# Recognition of a Flavodoxin Domain by a Minibinder

The target, a flavodoxin domain-containing protein from Mucilaginibacter, posed a problem of mixed chemistry. A helix rich in aliphatic and aromatic side chains lay beside a patch of hydroxyls, charges and exposed backbone. A binder had to cover the oily surface while offering new partners to any polar groups it stripped of water.

Target sequence: MKGIIIYKGKYGATAQYAAWLAEALCLPVIDVDQRAPGDLSAYDYVIIGSPVYVGKLLLRDWLHKNASMLQGKKVFLFIVSSAADGDKPRQEAVIKANIPDELARDYSIYFARGRVIVNKLSWTDKLIVKIGAFLEKDPQKKAVMRRGFDGMKRENINSLIKSVLQYSNSEALL

The starting minibinder set two helices and a C-terminal tail against this site.

Starting sequence: MDVANLKIEEYSDEELREIAKDLLREIIKNITAEAVEKFISFAERLGKAGVDYSGVFDGVLYN

The predicted pose of the binder on its target:
Amino acid sequence: MKGIIIYKGKYGATAQYAAWLAEALCLPVIDVDQRAPGDLSAYDYVIIGSPVYVGKLLLRDWLHKNASMLQGKKVFLFIVSSAADGDKPRQEAVIKANIPDELARDYSIYFARGRVIVNKLSWTDKLIVKIGAFLEKDPQKKAVMRRGFDGMKRENINSLIKSVLQYSNSEALL
Amino acid sequence: MDVANLKIEEYSDEELREIAKDLLREIIKNITAEAVEKFISFAERLGKAGVDYSGVFDGVLYN
């Protein structure tokens, strides 16, 4: 089976996960902000990556526009979001807000922790973080918002890698 | 929508977070004192009602 990794990111966390996936799976990678993925007819499965930005997937519009091209292919979607630490209802809320139910039913969806490097944030995002830290009452969470954090771990994508390998090897073995 | 007169008890926590995200998106689109004041005022009402800000600042923190 042939696969491809397609992603959209903002500050590098999604790009890093895409690079780790490409290394582990020996797959090509496309950043949709750098080039169009072209004709996907050569691929049996697609791994799609996007962060959430204020509740919306950055890749949401691309996904909706290209849904027909993805039809008949196995789709693995990884979402970089704070919902990676949340319970099922929080993850379901992200999915429901971003992906039509009929597509979400067929996708294999995975959440991964990201990172915040405060000095690399845009001016607007720095303002938003300052507002959020002001509103946050928990001193520990407030300090994390002001300091940043790095939740990125290679292990965060292990279950996704396992699922892709099980799918990509299924016709060769079964 | 008239967020200042919104009755918080008529909405689920998740619906209230979606409204907060809409107000935050207005700030991102065009930073004005009015947009910032509207967001902070609404978010403080959520905090007083025990509604956390889960996911509202997502992507600024996890991109």

All structures and effects described here were computed, and none was measured. Each mutant was made from and compared with the baseline, the best design up to that point.

## 1. S54→T/D58→P

In the binder's tail, S54 hydrogen-bonded to target R90, while D58 bonded to target S81 and S82 and, backbone to backbone, to target V54. The mutant was predicted to be far less able to bind. No reliable pose emerged. Proline lacks both a carboxylate and an amide hydrogen, so it probably disrupted this network, although the threonine may have contributed.

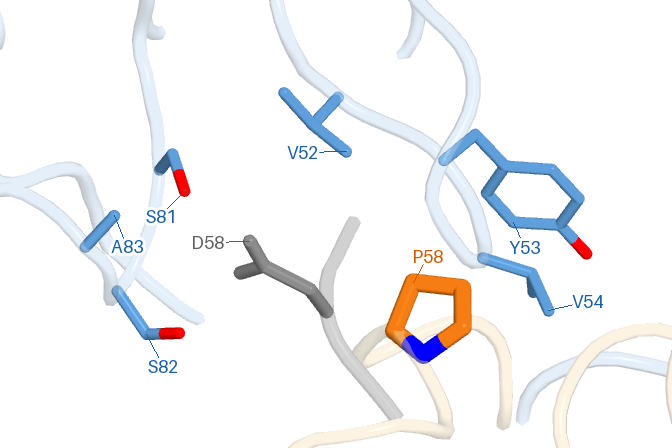
D58→P, laid onto the earlier pose near target V54, S81 and S82, with the old side chain gray, the new one orange and target residues blue. Only one of the repeated predictions is pictured each time, with dashes for its possible hydrogen bonds; the text follows the consensus of the predictions, so the two can differ.

## 2. I28→L

I28, in the binder's first helix, rested against target Y53, V54 and I128. With leucine there, predicted association was disfavored relative to the baseline. The binder could not be placed with confidence. Because the two residues are isomers, shape was a likelier cause than hydrophobicity.

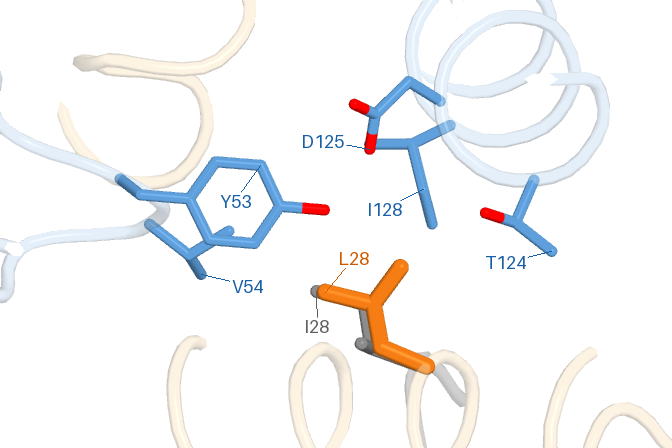
I28→L beside target Y53, V54 and I128.

## 3. G55→D

G55 of the binder's tail only grazed the target's G55, S82 and R90. Computed affinity was higher, and the mutant became the baseline. The aspartate made only light contact with target R90. Binder V36 gained target I131, while binder R25 and Y53 lost their packing against target V54 and L135, respectively. Attraction to the arginine or a less flexible tail may have helped, but the contacts did not settle the matter.

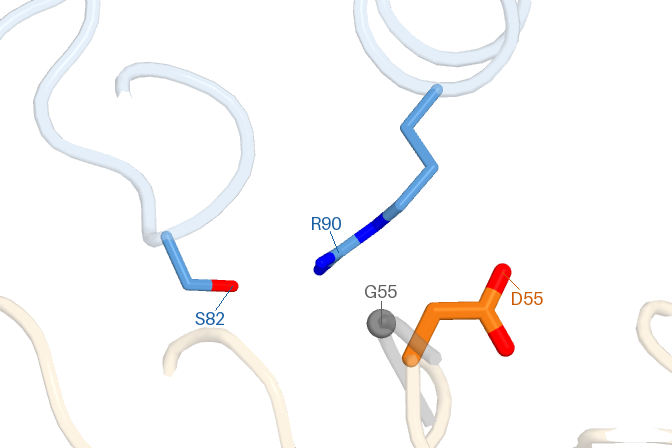
G55→D near target S82 and R90.

## 4. D58→L

Binder D58 now formed a salt bridge with target R90, besides its hydrogen bonds to target V54, S81 and S82. The binder bearing leucine was modelled as engaging the target far less tightly. L58 lay against target M145 with all those bonds gone, and a new salt bridge from binder D52 to target K141 did not compensate. A hydrocarbon side chain apparently could not anchor the tail at the serines.

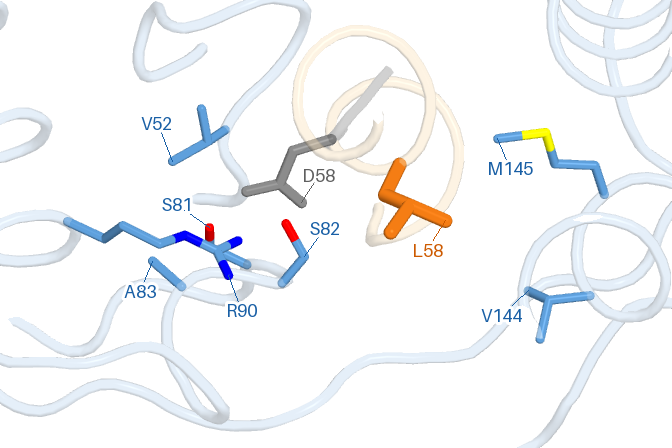
D58→L with target S81, S82, R90 and M145.

## 5. I40→R

I40, in the binder's second helix, touched target I131 and F134. Introducing arginine severely impaired predicted binding. No dependable complex was obtained, plausibly because a charged group is costly to bury against nonpolar side chains.

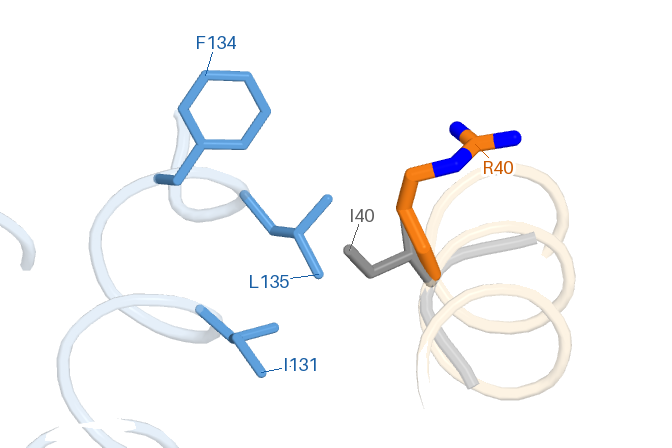
I40→R facing target I131, F134 and L135.

## 6. F57→W/V60→N/Y62→S

Binder F57 contacted target I128 and G132, V60 met target Y53, D125 and I128, and Y62 met target S81, S82 and F149. This mutant was expected to be much less able to bind. Its placement was uncertain. Crowding by tryptophan or the loss of nonpolar surface at the other two positions could have been responsible.

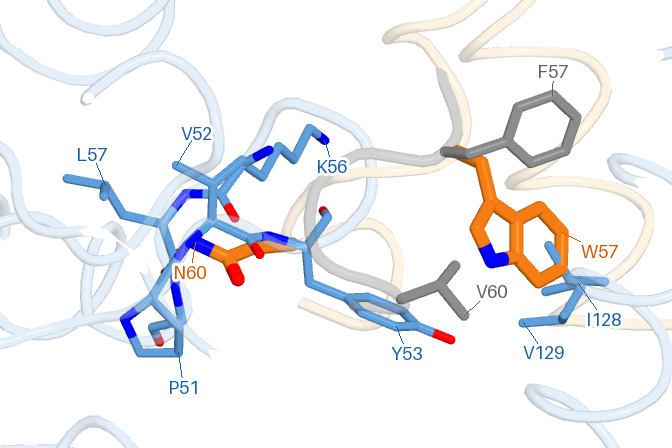
F57→W/V60→N, laid onto the earlier pose, with target Y53, I128 and V129.

## 7. A43→G/D58→P

Binder A43 sat against target L135, and D58 bonded to target V54, S81, S82 and R90. Computed association was strongly disfavored for the double mutant, which found no well-defined pose. Losing the aspartate again seemed a likely cause, though glycine may also have loosened the second helix.

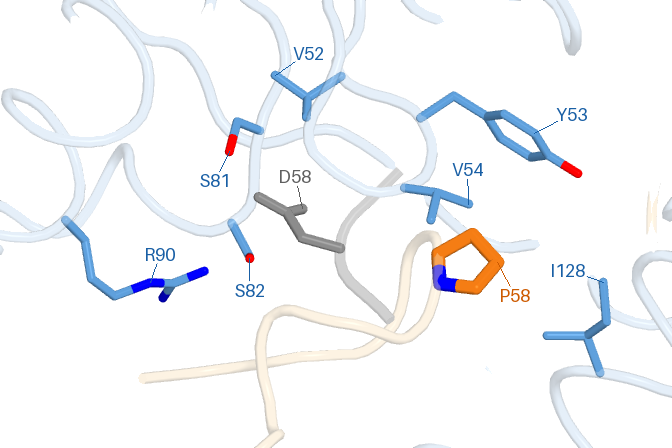
D58→P among target V54, S81, S82 and R90.

## 8. K21→M/E44→Q

Binder K21 lay across target V54 and G55, and binder E44 touched target L135. Predicted affinity rose, and both replacements entered the baseline. The new residues kept the same partners, and binder N63 gained a backbone hydrogen bond with target G114. Neutral side chains probably suited these nonpolar contacts better, but neither replacement could be credited alone.

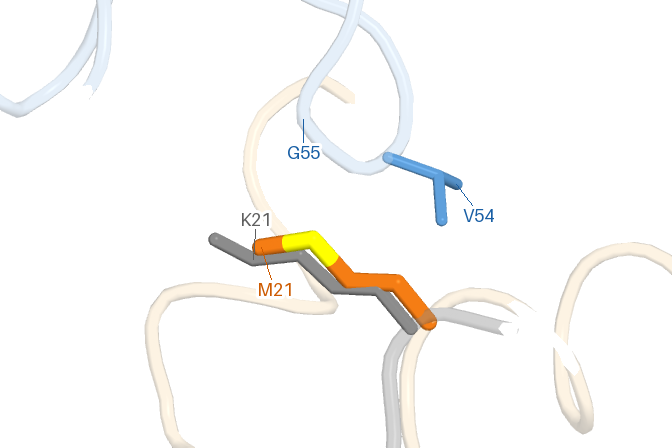
K21→M against target V54 and G55.

## 9. Y53→I/V56→D/F57→N

Binder Y53 and V56 only brushed target L135 and V54, respectively, whereas binder F57 pressed against target I128 and G132. The mutant was predicted to hold the target far less tightly, and its pose was unresolved. Loss of the phenyl ring was a plausible cause, as it had the firmest contacts, but its effect was not isolated.

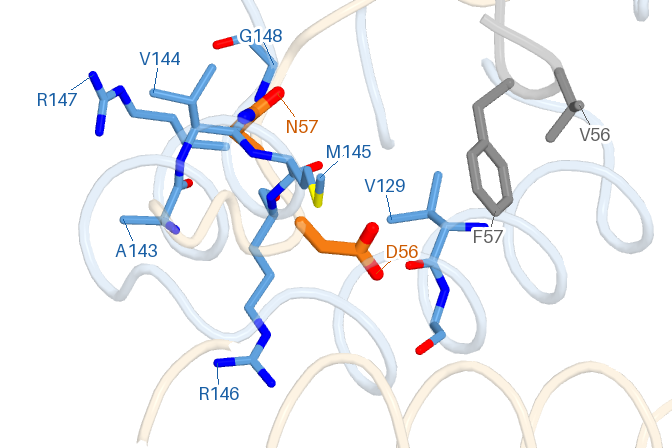
V56→D/F57→N, laid onto the earlier pose, with target V129, V144 and M145.

## 10. I31→P/V36→I/N63→Q

I31, between the binder's helices, touched target W123, T124 and L127. Binder V36 met target I131, and the terminal N63 bonded to the backbone of target G114. Together the replacements improved modelled binding and were carried forward.

P31 retained only target W123, but I36 reached target L127 as well as I131. Q63 kept the backbone bond, met target V80 and added a hydrogen bond from its backbone to target R113. A stiffer turn, fuller packing or a better-secured terminus could each have contributed.

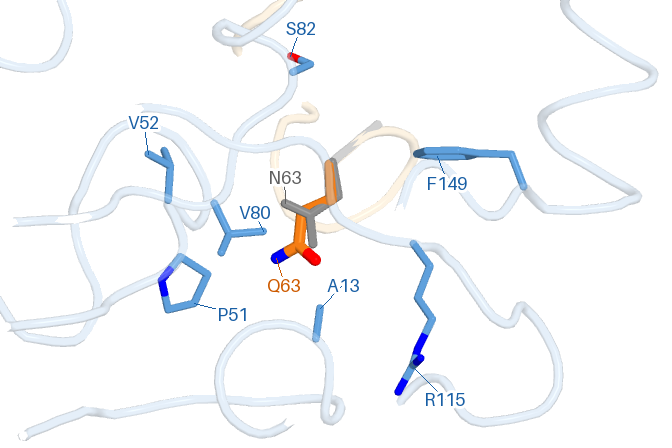
N63→Q near target P51, V80 and R115.

## 11. L24→Y/I28→K/Y53→V

Binder L24 touched target V54 and I128, I28 touched target Y53 and I128, and the binder's own Y53 skimmed target L135. The mutant was predicted to be far less capable of binding. Y24 kept its partners and hydrogen-bonded to target D125, K28 bonded to target Y53, and V53 made no lasting contact. The new bonds apparently did not repay the nonpolar packing lost at binder positions 28, 36 and 40.

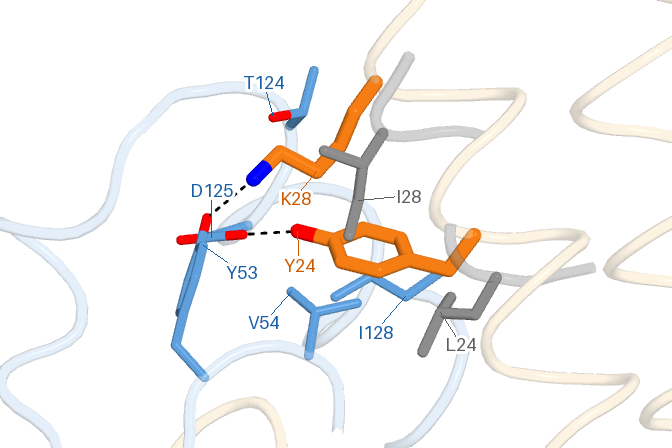
L24→Y/I28→K with target Y53, V54, D125 and I128.

## 12. E14→D/F39→Y

Binder E14 scarcely reached target A93, while binder F39 leaned on target I131. Modelled association was disfavored relative to the baseline. D14 had no stable partner, and Y39 spanned target I131 and L135. Binder A43 lost target L135, and binder I40 shifted to it from target F134, suggesting that the added hydroxyl disturbed neighboring packing, although D14 could not be excluded.

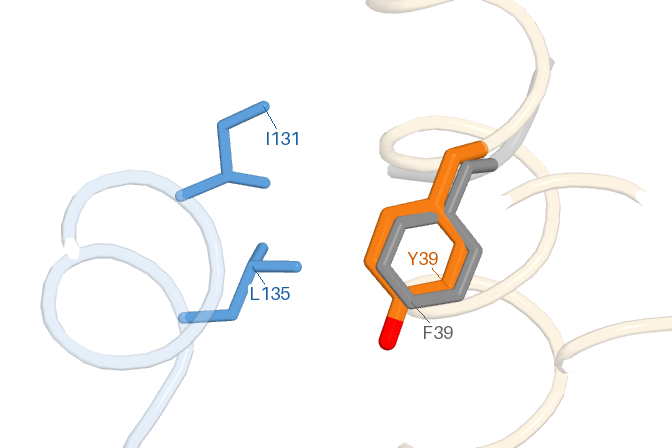
F39→Y beside target I131 and L135.

## 13. L24→R/V60→T/L61→K

Binder L24 and V60 both touched target I128, among other residues, and binder L61 covered target V129, G132 and M145. Computed affinity was far lower for the mutant. No trustworthy pose was found, but putting two positive charges on largely nonpolar surface was a likely penalty.

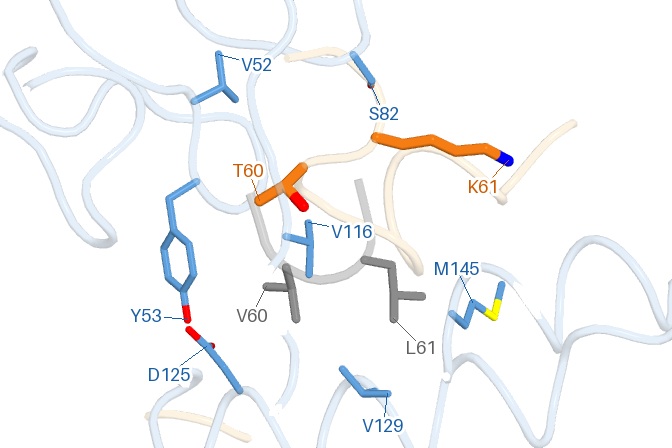
V60→T/L61→K, laid onto the earlier pose, with target Y53, D125, V129 and M145.

## 14. R25→M/F39→W/V56→I

Binder R25 hydrogen-bonded to the backbone of target V54, despite lying against the like charge of target K56. Binder F39 touched target I131, and binder V56 grazed target V54. The mutant was expected to engage the target much more weakly.

The binder shifted, with M25 against target V54, W39 across target I131 and L135, and I56 lacking a steady partner. The lost hydrogen bond and the bulkier ring may have outweighed any relief from charge repulsion.

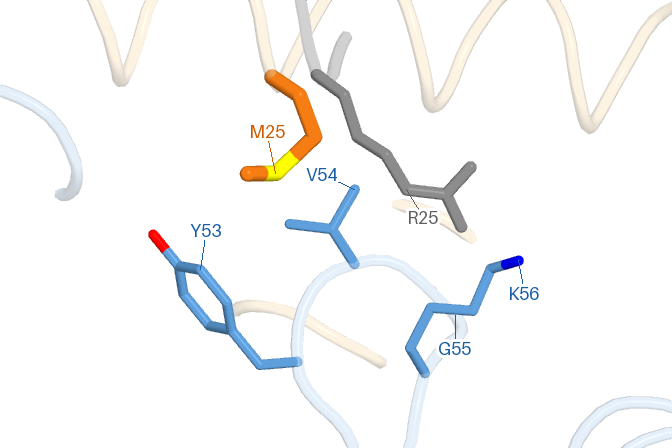
R25→M near target V54, G55 and K56.

## 15. I40→F

Binder I40 still rested on target I131 and F134. Introducing phenylalanine greatly impaired predicted binding. The ring settled on target F134 and L135, while binder I36 lost target I131 and binder A43 and Q44 lost target L135. Taken with the arginine mutant, this suggested that the position needed a side chain that was compact as well as nonpolar.

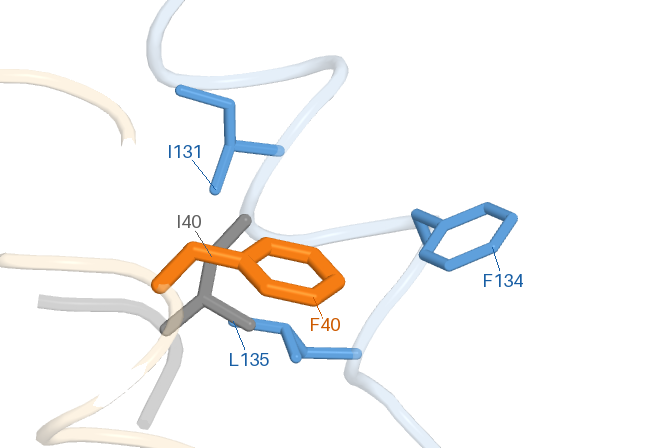
I40→F against target I131, F134 and L135.

## 16. M21→I/L24→V/F39→E

Binder M21 covered target V54 and G55, L24 met target V54 and I128, and F39 met target I131. The replacements were predicted to leave the binder less able to bind. I21 and V24 kept those partners, but E39 hardly reached target I131, and binder D58 lost its backbone bond to target V54. Thinner nonpolar coverage and a loosened tail were both possible causes.

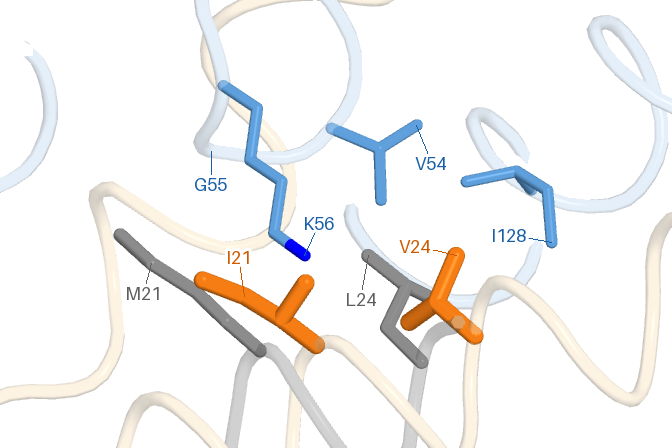
M21→I/L24→V with target V54, G55 and I128.

## 17. D58→E/L61→Y/Y62→F

Binder D58 bonded to target V54, S81 and S82, L61 lay on target V129, G132 and M145, and Y62 made glancing contacts that included target F149. Predicted association was disfavored relative to the baseline.

E58 bonded to target S82 and formed a salt bridge with target R90, but lost target V54 and S81. Y61 made only faint contacts, while F62 settled against target F149. Keeping the charge was seemingly not enough when the acid was longer and the leucine's packing was also lost.

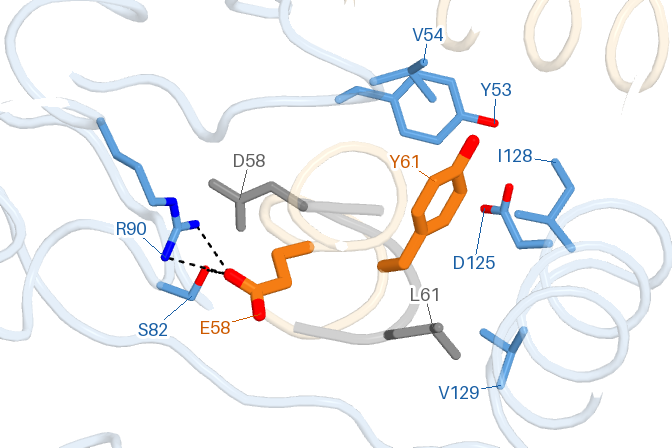
D58→E/L61→Y with target V54, S82, R90 and V129.

## The resulting design

The best design was mutant 10, which carried K21→M/I31→P/V36→I/E44→Q/G55→D/N63→Q. It was predicted to bind far better than the starting design, and its interface was modelled with confidence.

Final sequence: MDVANLKIEEYSDEELREIAMDLLREIIKNPTAEAIEKFISFAQRLGKAGVDYSDVFDGVLYQ

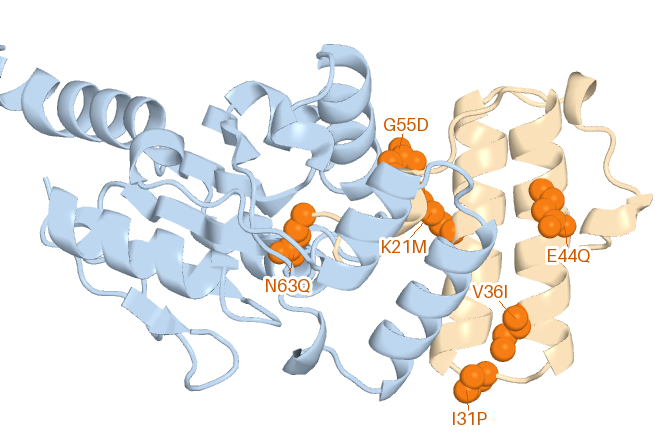
The final complex, with the target pale blue, the binder pale orange and side chains that differ from the start as orange spheres.

## What the site favored

At the polar patch, the predictions favored aspartate at binder position 58, bonded to target S81, S82 and the V54 backbone. Every mutant that replaced it fared worse. They also favored a second aspartate at position 55, near target R90.

The nonpolar surface called for closely fitted hydrophobic side chains, most clearly isoleucine at binder position 28, against target Y53 and I128, and at position 40, against target I131 and F134. Combined replacements gave less direct support for keeping binder L24, F39, F57, V60 and L61, along with the hydrogen-bonding R25. Binder M21 and Q44 were favored as a pair, and P31, I36 and Q63 as a group.

The predictions argued against charges in the hydrophobic contact area, larger side chains at binder positions 39 and 40, and proline or leucine at position 58. New hydrogen bonds and salt bridges did not rescue mutants that gave up the existing fit.